# Reading a nanobody interface on DNA ligase

The binder covers a patch of helices and loops where nonpolar and charged side chains lie close together. The target is NAD-dependent DNA ligase from Actinomycetes, possibly just one domain of it. All structures and outcomes here are computed, not measured, and real binding may differ.

Target sequence: MTEPGGSHSKADAVTEAGEGGGALPLAGMSVVVTGAMSGPLEALTRNEMNELIERAGGKSSSSVSARTSLLVAGEKAGSKRAKAEALGVRIITSEEFATLVGDVR

Starting nanobody: DVQLQASGGGSVQAGGSLRLSCVASQNMASMSLLGWYRQVPGSQRERVALIFNRVTLYAGSVEGRFTISRDNAKNSIYLQMNNLKPEDSAVYYCRAFDNGDYWGQGTQVTVSS

Computed backbone of the complex, before any changes:
Amino acid sequence: MTEPGGSHSKADAVTEAGEGGGALPLAGMSVVVTGAMSGPLEALTRNEMNELIERAGGKSSSSVSARTSLLVAGEKAGSKRAKAEALGVRIITSEEFATLVGDVR
Amino acid sequence: DVQLQASGGGSVQAGGSLRLSCVASQNMASMSLLGWYRQVPGSQRERVALIFNRVTLYAGSVEGRFTISRDNAKNSIYLQMNNLKPEDSAVYYCRAFDNGDYWGQGTQVTVSS
């Protein structure tokens, strides 16, 4: 429920976002973003989405290939979605990506 | 609606430090995106730092000098600004996004050379 871990209430100085070397949710993954994001990601620019991917341990790319681990497909995803389907690349929604990158819900 | 109240600005000499605070009128624990932006007159607001869930992003010009943090118990986000430079002078706005895009009223930071 409330997640204390002692880091929330007692150790405010340790509530700093996880630069300190914790596990990275996208480590080893090549990620492509296409289409218009929705939900909490709606407020991010495409550059910020790419920065978020990199900070989460992944590698952002503008094109889908057989080495792509993940396509984050928003509205009007277009040809990149079709290519990902043809190559068998995993496709997720904006909401699924937000959960993957460290949502605690 | 979420209301955000920014404070902590002021005048400081180059090389100095300031800490900005932003208090939200509603519980911030569920908000996925919180941030600080800045604006000089006549320019667009630019991102300084943001928290998306547990990930932080910084503008390149402030990385290593500024630190964003949150304290859910105090319903607040902070921006610790160290080694301030005259080009950091601006109005600083806090932002929260959760089904709506909410901005604080701004707090002025002025750094003298």
């Amino acid at each position: 429920m409330t997640e204390p871990g002692g880091s929330h209430s007692k150790a405010d100085a340790v509530t700093e976002a996880g630069e300190g070397g914790g596990a990275l949710p996208l480590a080893g993954m090549s990620v492509v973003v296409t289409g218009a994001m929705s939900g909490p990601l709606e407020a991010l620019t495409r550059n910020e989405m790419n920065e978020l991917i990199e900070r989460a341990g992944g590698k952002s790319s503008s094109s889908v290939s057989a080495r792509t681990s993940l396509l984050v497909a928003g509205e009007k995803a277009g040809s990149k979605r079709a290519k990902a389907e043809a190559l068998g690349v995993r496709i997720i929604t904006s909401e699924e990506f937000a959960t993957l990158v460290g949502d605690v819900r | 609606d979420v209301q955000l109240q920014a404070s902590g600005g002021g005048s400081v000499q180059a090389g100095g430090s300031l800490r900005l605070s932003c208090v939200a009128s509603q519980n911030m624990a569920s908000m996925s995106l919180l941030g600080w932006y800045r604006q000089v007159p006549g320019s667009q607001r630019e991102r300084v730092a943001l928290i998306f869930n547990r990930v932080t992003l910084y503008a390149g010009s402030v990385e290593g000098r500024f630190t964003i943090s949150r304290d859910n118990a105090k319903n607040s986000i902070y921006l610790q600004m160290n080694n301030l430079k005259p080009e950091d002078s601006a109005v600083y706005y806090c932002r929260a996004f959760d089904n709506g895009d909410y901005w604080g009223q701004g707090t002025q930071v002025t750094v003298s050379s």

Numbering is sequential along each chain, not by an antibody scheme. Each trial alters the working design, the best binder so far, and is compared with it.

## Trial 1

Problem: T to S at position 56, in binding loop CDR2. T56 only grazes target R55. Would you keep this variant or drop it?

Solution: Either way; predicted binding hardly changes, so T56 stays. The pose shifts, but serine also grazes target R55, suggesting the lost methyl contributes little.

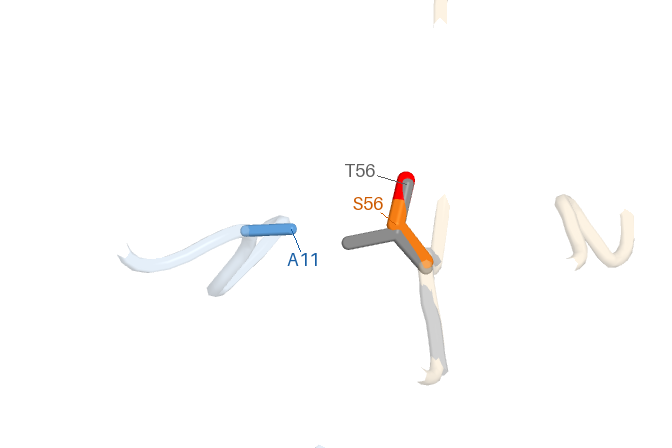
T to S at position 56 near target A11, with the old side chain gray, the new one orange and target residues blue. Each close-up shows one of several predicted models, with close polar atoms joined by dashes; some don't hold up in repeat predictions, and the text doesn't count them.

## Trial 2

Problem: S to D at position 32, in CDR1. S32 rests against target P40. Summarise the predicted consequence for binding.

Solution: Reduced binding, so S32 stays. Aspartate still touches target P40, and the contacts leave the decline unexplained.

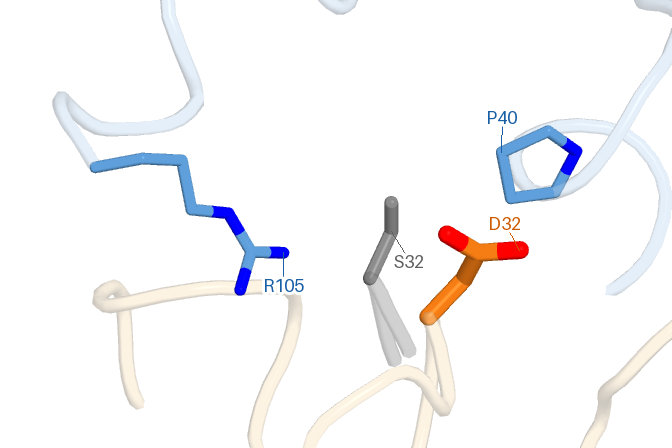
S to D at position 32, with target P40 and R105.

## Trial 3

Problem: T to M at position 56 and L to Y at position 57, both in CDR2. T56 brushes target R55; L57 lies against target E48, E51 and R55. Is predicted binding better or worse?

Solution: Much worse, and both swaps are discarded. No reliable pose emerges. Added bulk may be responsible, but neither swap is tested alone.

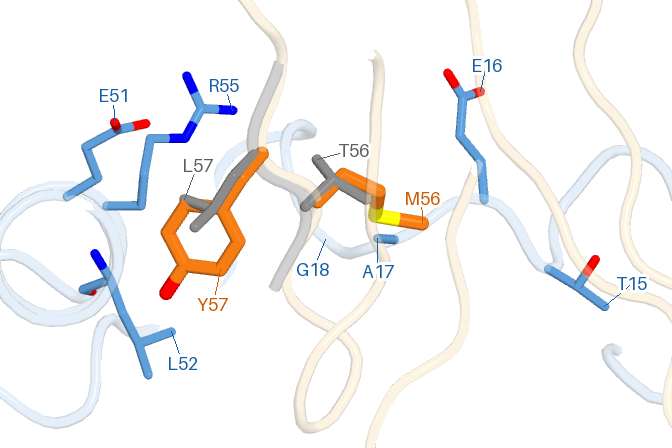
The swaps at positions 56 and 57, overlaid on the earlier pose near target E51, L52 and R55.

## Trial 4

Problem: L to V at position 33, in CDR1. L33 contacts target L44. Keep or drop?

Solution: Keep it; predicted binding improves. V33 meets target P40 and A43 instead. Binder F52 gains target G102, binder L57 gains target L52, and binder R54 forms a backbone hydrogen bond with target G102. The shorter side chain may let CDR2 settle closer.

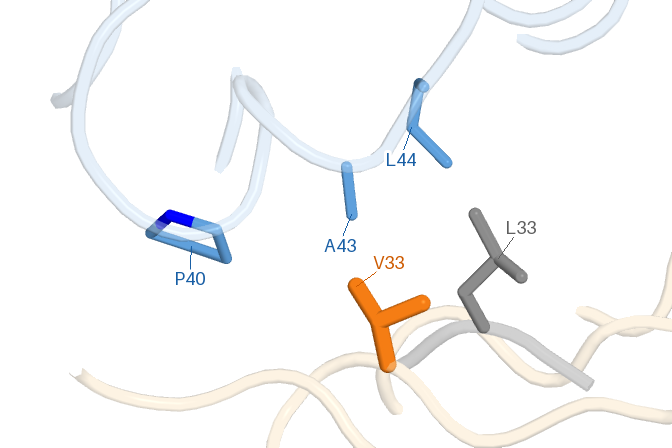
L to V at position 33, with target P40, A43 and L44.

## Trial 5

Problem: T to S at position 56 and F to R at position 97, in CDR3. T56 now has a backbone hydrogen bond to target R55; F97 covers target P40, E42 and A43. Summarise the expected effect.

Solution: Sharply reduced predicted binding, with no dependable pose, so neither swap stays. Losing the ring's nonpolar packing is a plausible cause, though this pair cannot establish it.

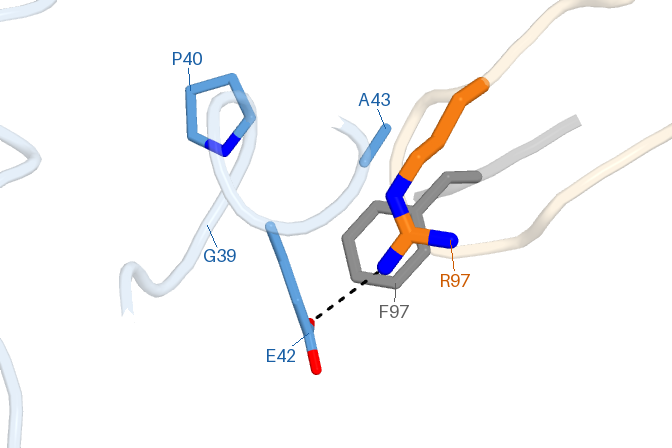
F to R at position 97, with target P40, E42 and A43.

## Trial 6

Problem: R to F at position 54, in CDR2, and F to V at position 97. R54 has a backbone bond to target G102 and a salt bridge to target D103; F97 covers target P40, E42 and A43. Does modelled binding get better or worse?

Solution: Far worse, and both are rejected. The model cannot place the binder with confidence. A charge pair and a broad nonpolar contact are removed together, and either could matter.

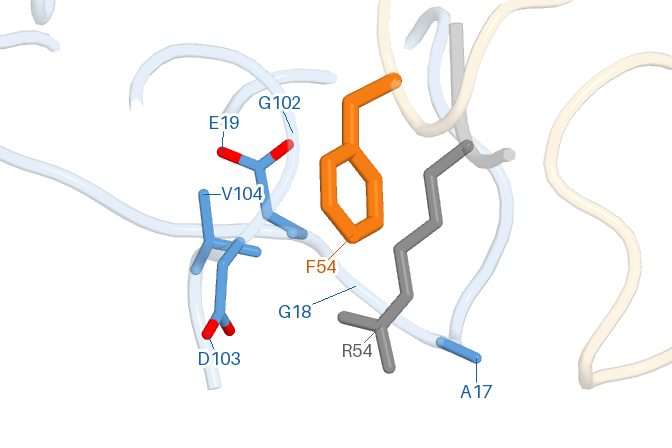
R to F at position 54, with target G102, D103 and V104.

## Trial 7

Problem: R to G at position 54. R54 bonds to target G102 through its backbone and pairs with target D103. Would you keep it?

Solution: Drop it; predicted binding suffers badly, and the pose is uncertain. Glycine cannot form the salt bridge and may also loosen the loop.

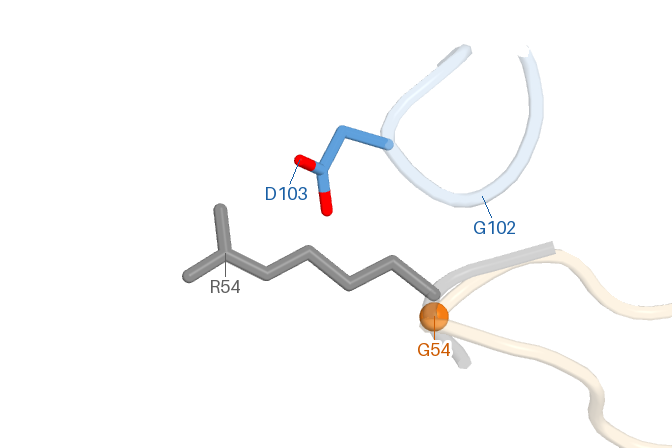
R to G at position 54, overlaid on the earlier pose with target G102 and D103.

## Trial 8

Problem: T to S at position 56, now with binder V33 in place. T56 makes a backbone hydrogen bond to target R55. What is the predicted consequence?

Solution: Essentially unaltered binding; T56 remains. Serine only skims target R55, while binder L57 gains contact with it, perhaps compensating. This near neutrality points to position 97 as the likelier cause in trial 5.

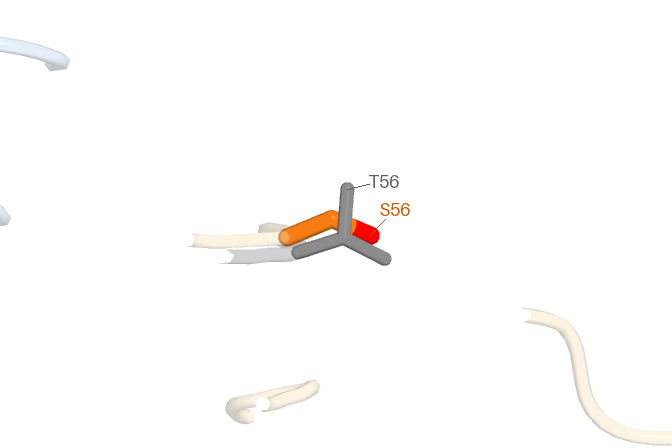
T to S at position 56, with no target residue close enough to draw.

## Trial 9

Problem: R to K at position 54. R54 engages the backbone of target G102 and the charge of target D103. Better or worse?

Solution: Neither, by prediction, so R54 stays. Lysine preserves both interactions, although binder V55 loses touch with target R55. A long, positive side chain seems to be what counts.

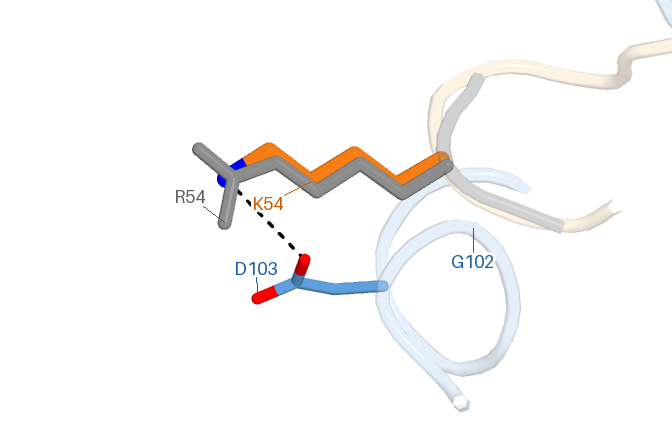
R to K at position 54, with target G102 and D103.

## Trial 10

Problem: L to F at position 50, in CDR2. L50 sits against target L44. Keep or drop?

Solution: Drop it; predicted binding falls steeply. F50 touches target L44 and E48, and binder L57 and E63 gain contacts with target R55. However, binder V33, V55 and L57 lose target P40, R55 and E48, respectively. The larger ring probably unsettles its neighbours.

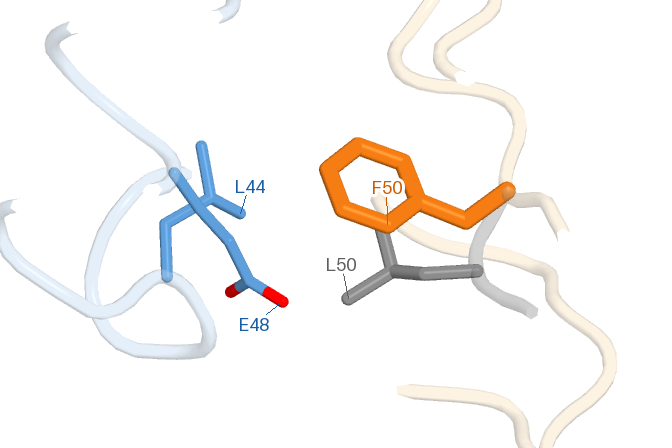
L to F at position 50, with target L44 and E48.

## Trial 11

Problem: N to F at position 53, in CDR2. N53 touches target G102. Summarise the modelled effect.

Solution: Enhanced predicted binding, and F53 joins the working design. It retains target G102 and reaches target P40, probably because a flat nonpolar ring suits proline and glycine surfaces.

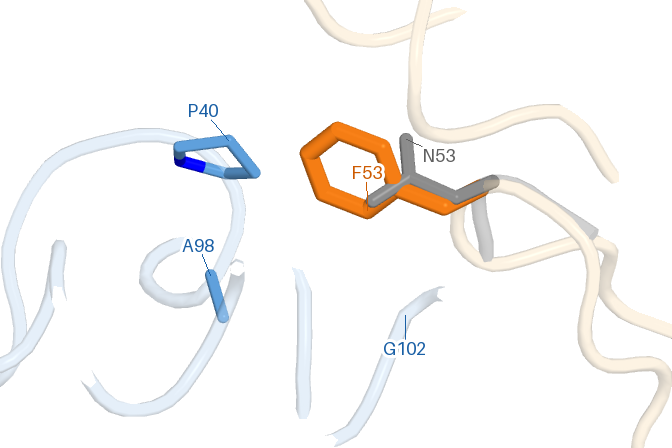
N to F at position 53, with target P40, A98 and G102.

## Trial 12

Problem: F to N at position 97. F97 spans target P40, E42 and A43. Is binding expected to get better or worse?

Solution: Much worse, so F97 stays. No trustworthy pose is found. A small polar amide probably cannot replace the ring's packing.

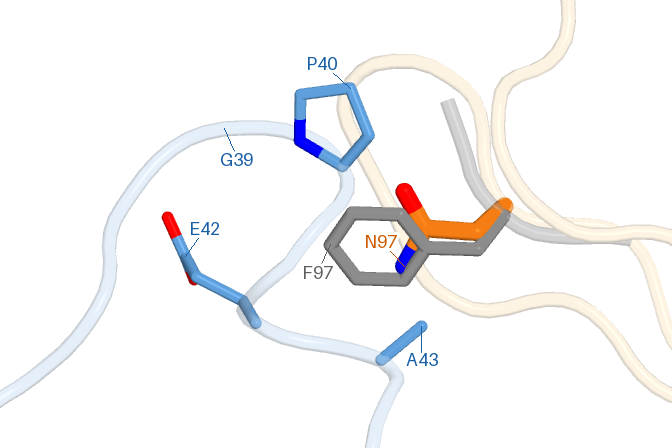
F to N at position 97, overlaid on the earlier pose with target P40, E42 and A43.

## Trial 13

Problem: F to I at position 97, where the ring lies over target P40, E42 and A43. Would you keep it?

Solution: Drop it; predicted binding suffers greatly. The binder adopts a different pose, with I97 against target P25. Hydrophobicity alone seems insufficient without the ring's shape.

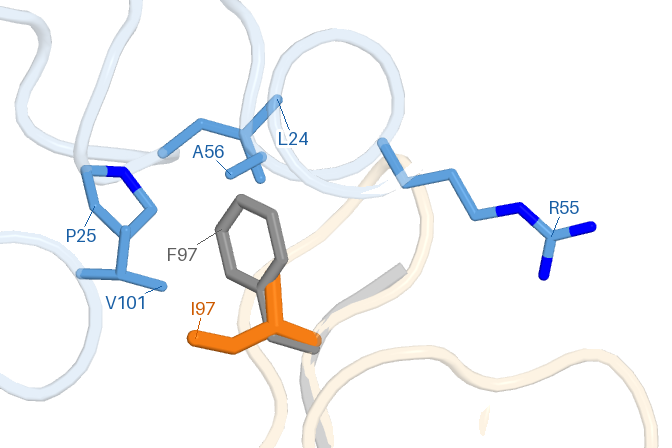
F to I at position 97, with the old binder overlaid on the new pose near target L24 and P25.

## Trial 14

Problem: F to K at position 52, in CDR2. F52 nestles among target P40, L41, L44, L52, A98 and G102. Summarise the predicted consequence.

Solution: Greatly reduced binding, with no convincing pose; F52 stays. Lysine would likely fill this nonpolar pocket poorly and bury a charge.

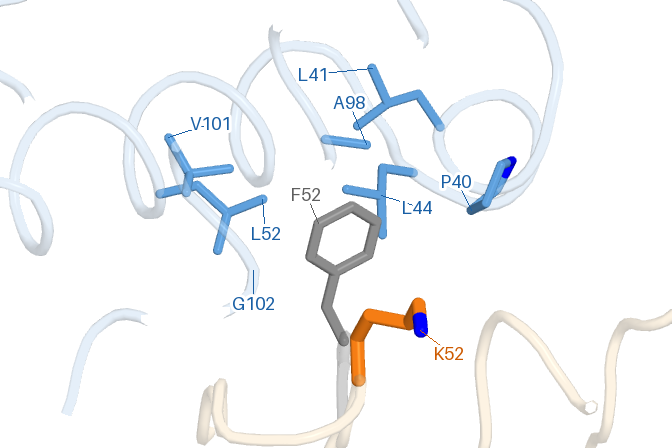
F to K at position 52, overlaid on the earlier pose with target P40, L41, L44 and L52.

## Trial 15

Problem: L to Y at position 50. L50 contacts target L44. Is computed binding better or worse?

Solution: Far worse, so L50 stays. The binder's placement becomes unreliable. Together with trial 10, this suggests too little room for an aromatic ring.

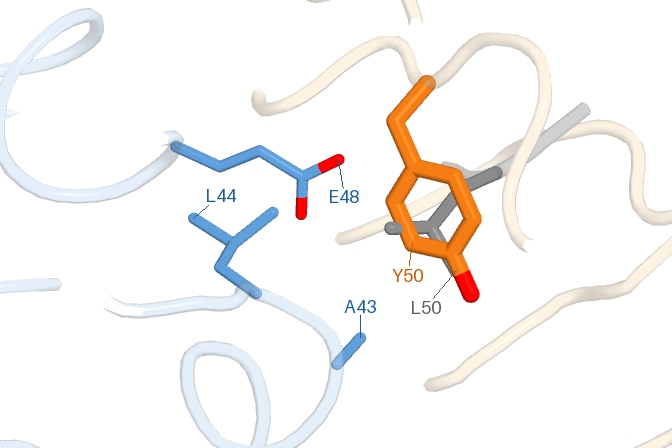
L to Y at position 50, with target A43, L44 and E48.

## Trial 16

Problem: F to W at position 52. F52 contacts target P40, L41, L44, L52, A98 and G102. Keep or drop?

Solution: Drop it; predicted binding weakens severely, and no credible pose remains. Tryptophan is aromatic too, but probably too large for the pocket.

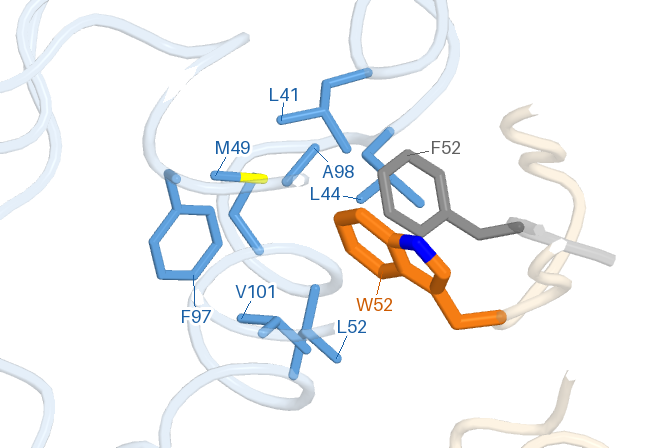
F to W at position 52, with target L41, L44, M49 and L52.

## Trial 17

Problem: S to E at position 32 and V to T at position 55, in CDR2. S32 touches target P40; V55 touches target L52, R55, G102 and V104. Summarise the expected effect.

Solution: Enhanced predicted binding, and both swaps carry forward. E32 still touches target P40. T55 keeps valine's contacts except target R55 and hydrogen-bonds to the backbone of target V101, G102, D103 and V104, while binder F52 gains target V101. Threonine adds a hydroxyl to a valine-like shape, which plausibly helps, but the pairing prevents crediting either swap alone.

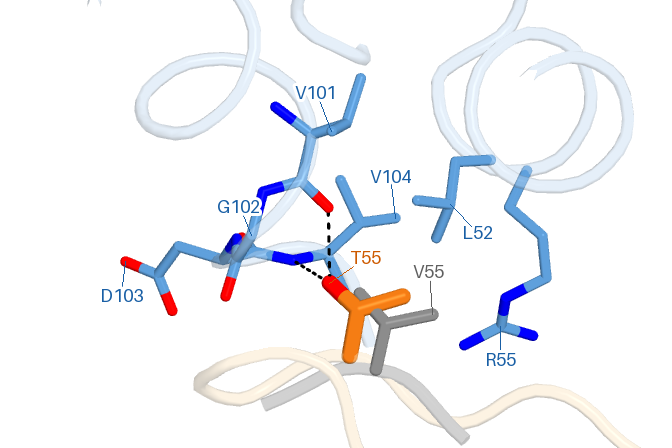
V to T at position 55, with target L52 and V101 through V104.

## Trial 18

Problem: L to F at position 57. L57 lies against target E48, E51, L52 and R55. Does predicted binding get better or worse?

Solution: Much worse, so L57 stays. The pose cannot be assigned reliably. A rigid ring may fit poorly against this helix, which would also be consistent with trial 3.

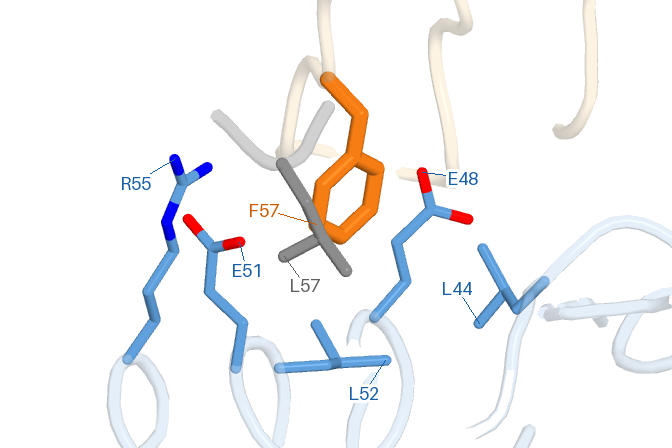
L to F at position 57, with target E48, E51, L52 and R55.

## What the target wants

The best design comes from trial 17 and carries E32, V33, F53 and T55. Its predicted binding is far better than the starting nanobody's, and its interface is modelled with confidence.

Final nanobody: DVQLQASGGGSVQAGGSLRLSCVASQNMASMEVLGWYRQVPGSQRERVALIFFRTTLYAGSVEGRFTISRDNAKNSIYLQMNNLKPEDSAVYYCRAFDNGDYWGQGTQVTVSS

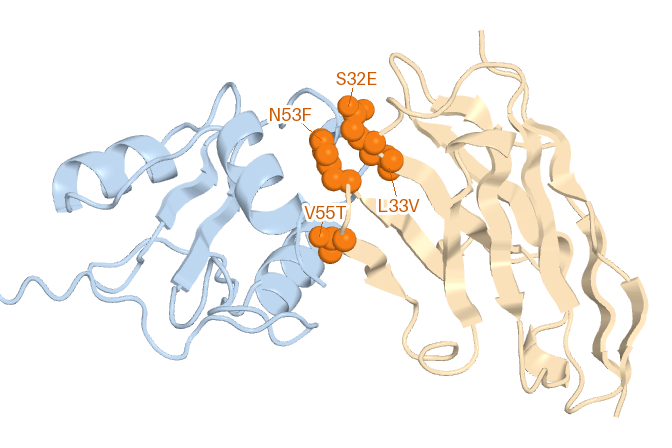
The whole final complex, with the target pale blue, the binder pale orange and changed side chains as orange spheres.

The predictions favor nonpolar packing around target P40: phenylalanine at binder position 52 in the leucine-lined pocket, phenylalanines at 53 and 97 alongside, and compact valine at 33. They favor leucine at binder positions 50 and 57.

Polar contacts border this core. Binder position 54 suits arginine or lysine, facing target D103. Binder T55 bonds to the nearby target backbone, though its benefit is seen only together with E32. Position 56 accepts threonine or serine. Binder R47, never varied, forms salt bridges with target E48 and E51.

The predictions argue against aspartate at binder position 32, aromatic rings at 50 or 57, lysine or tryptophan at 52, glycine at 54, and giving up the ring at 97.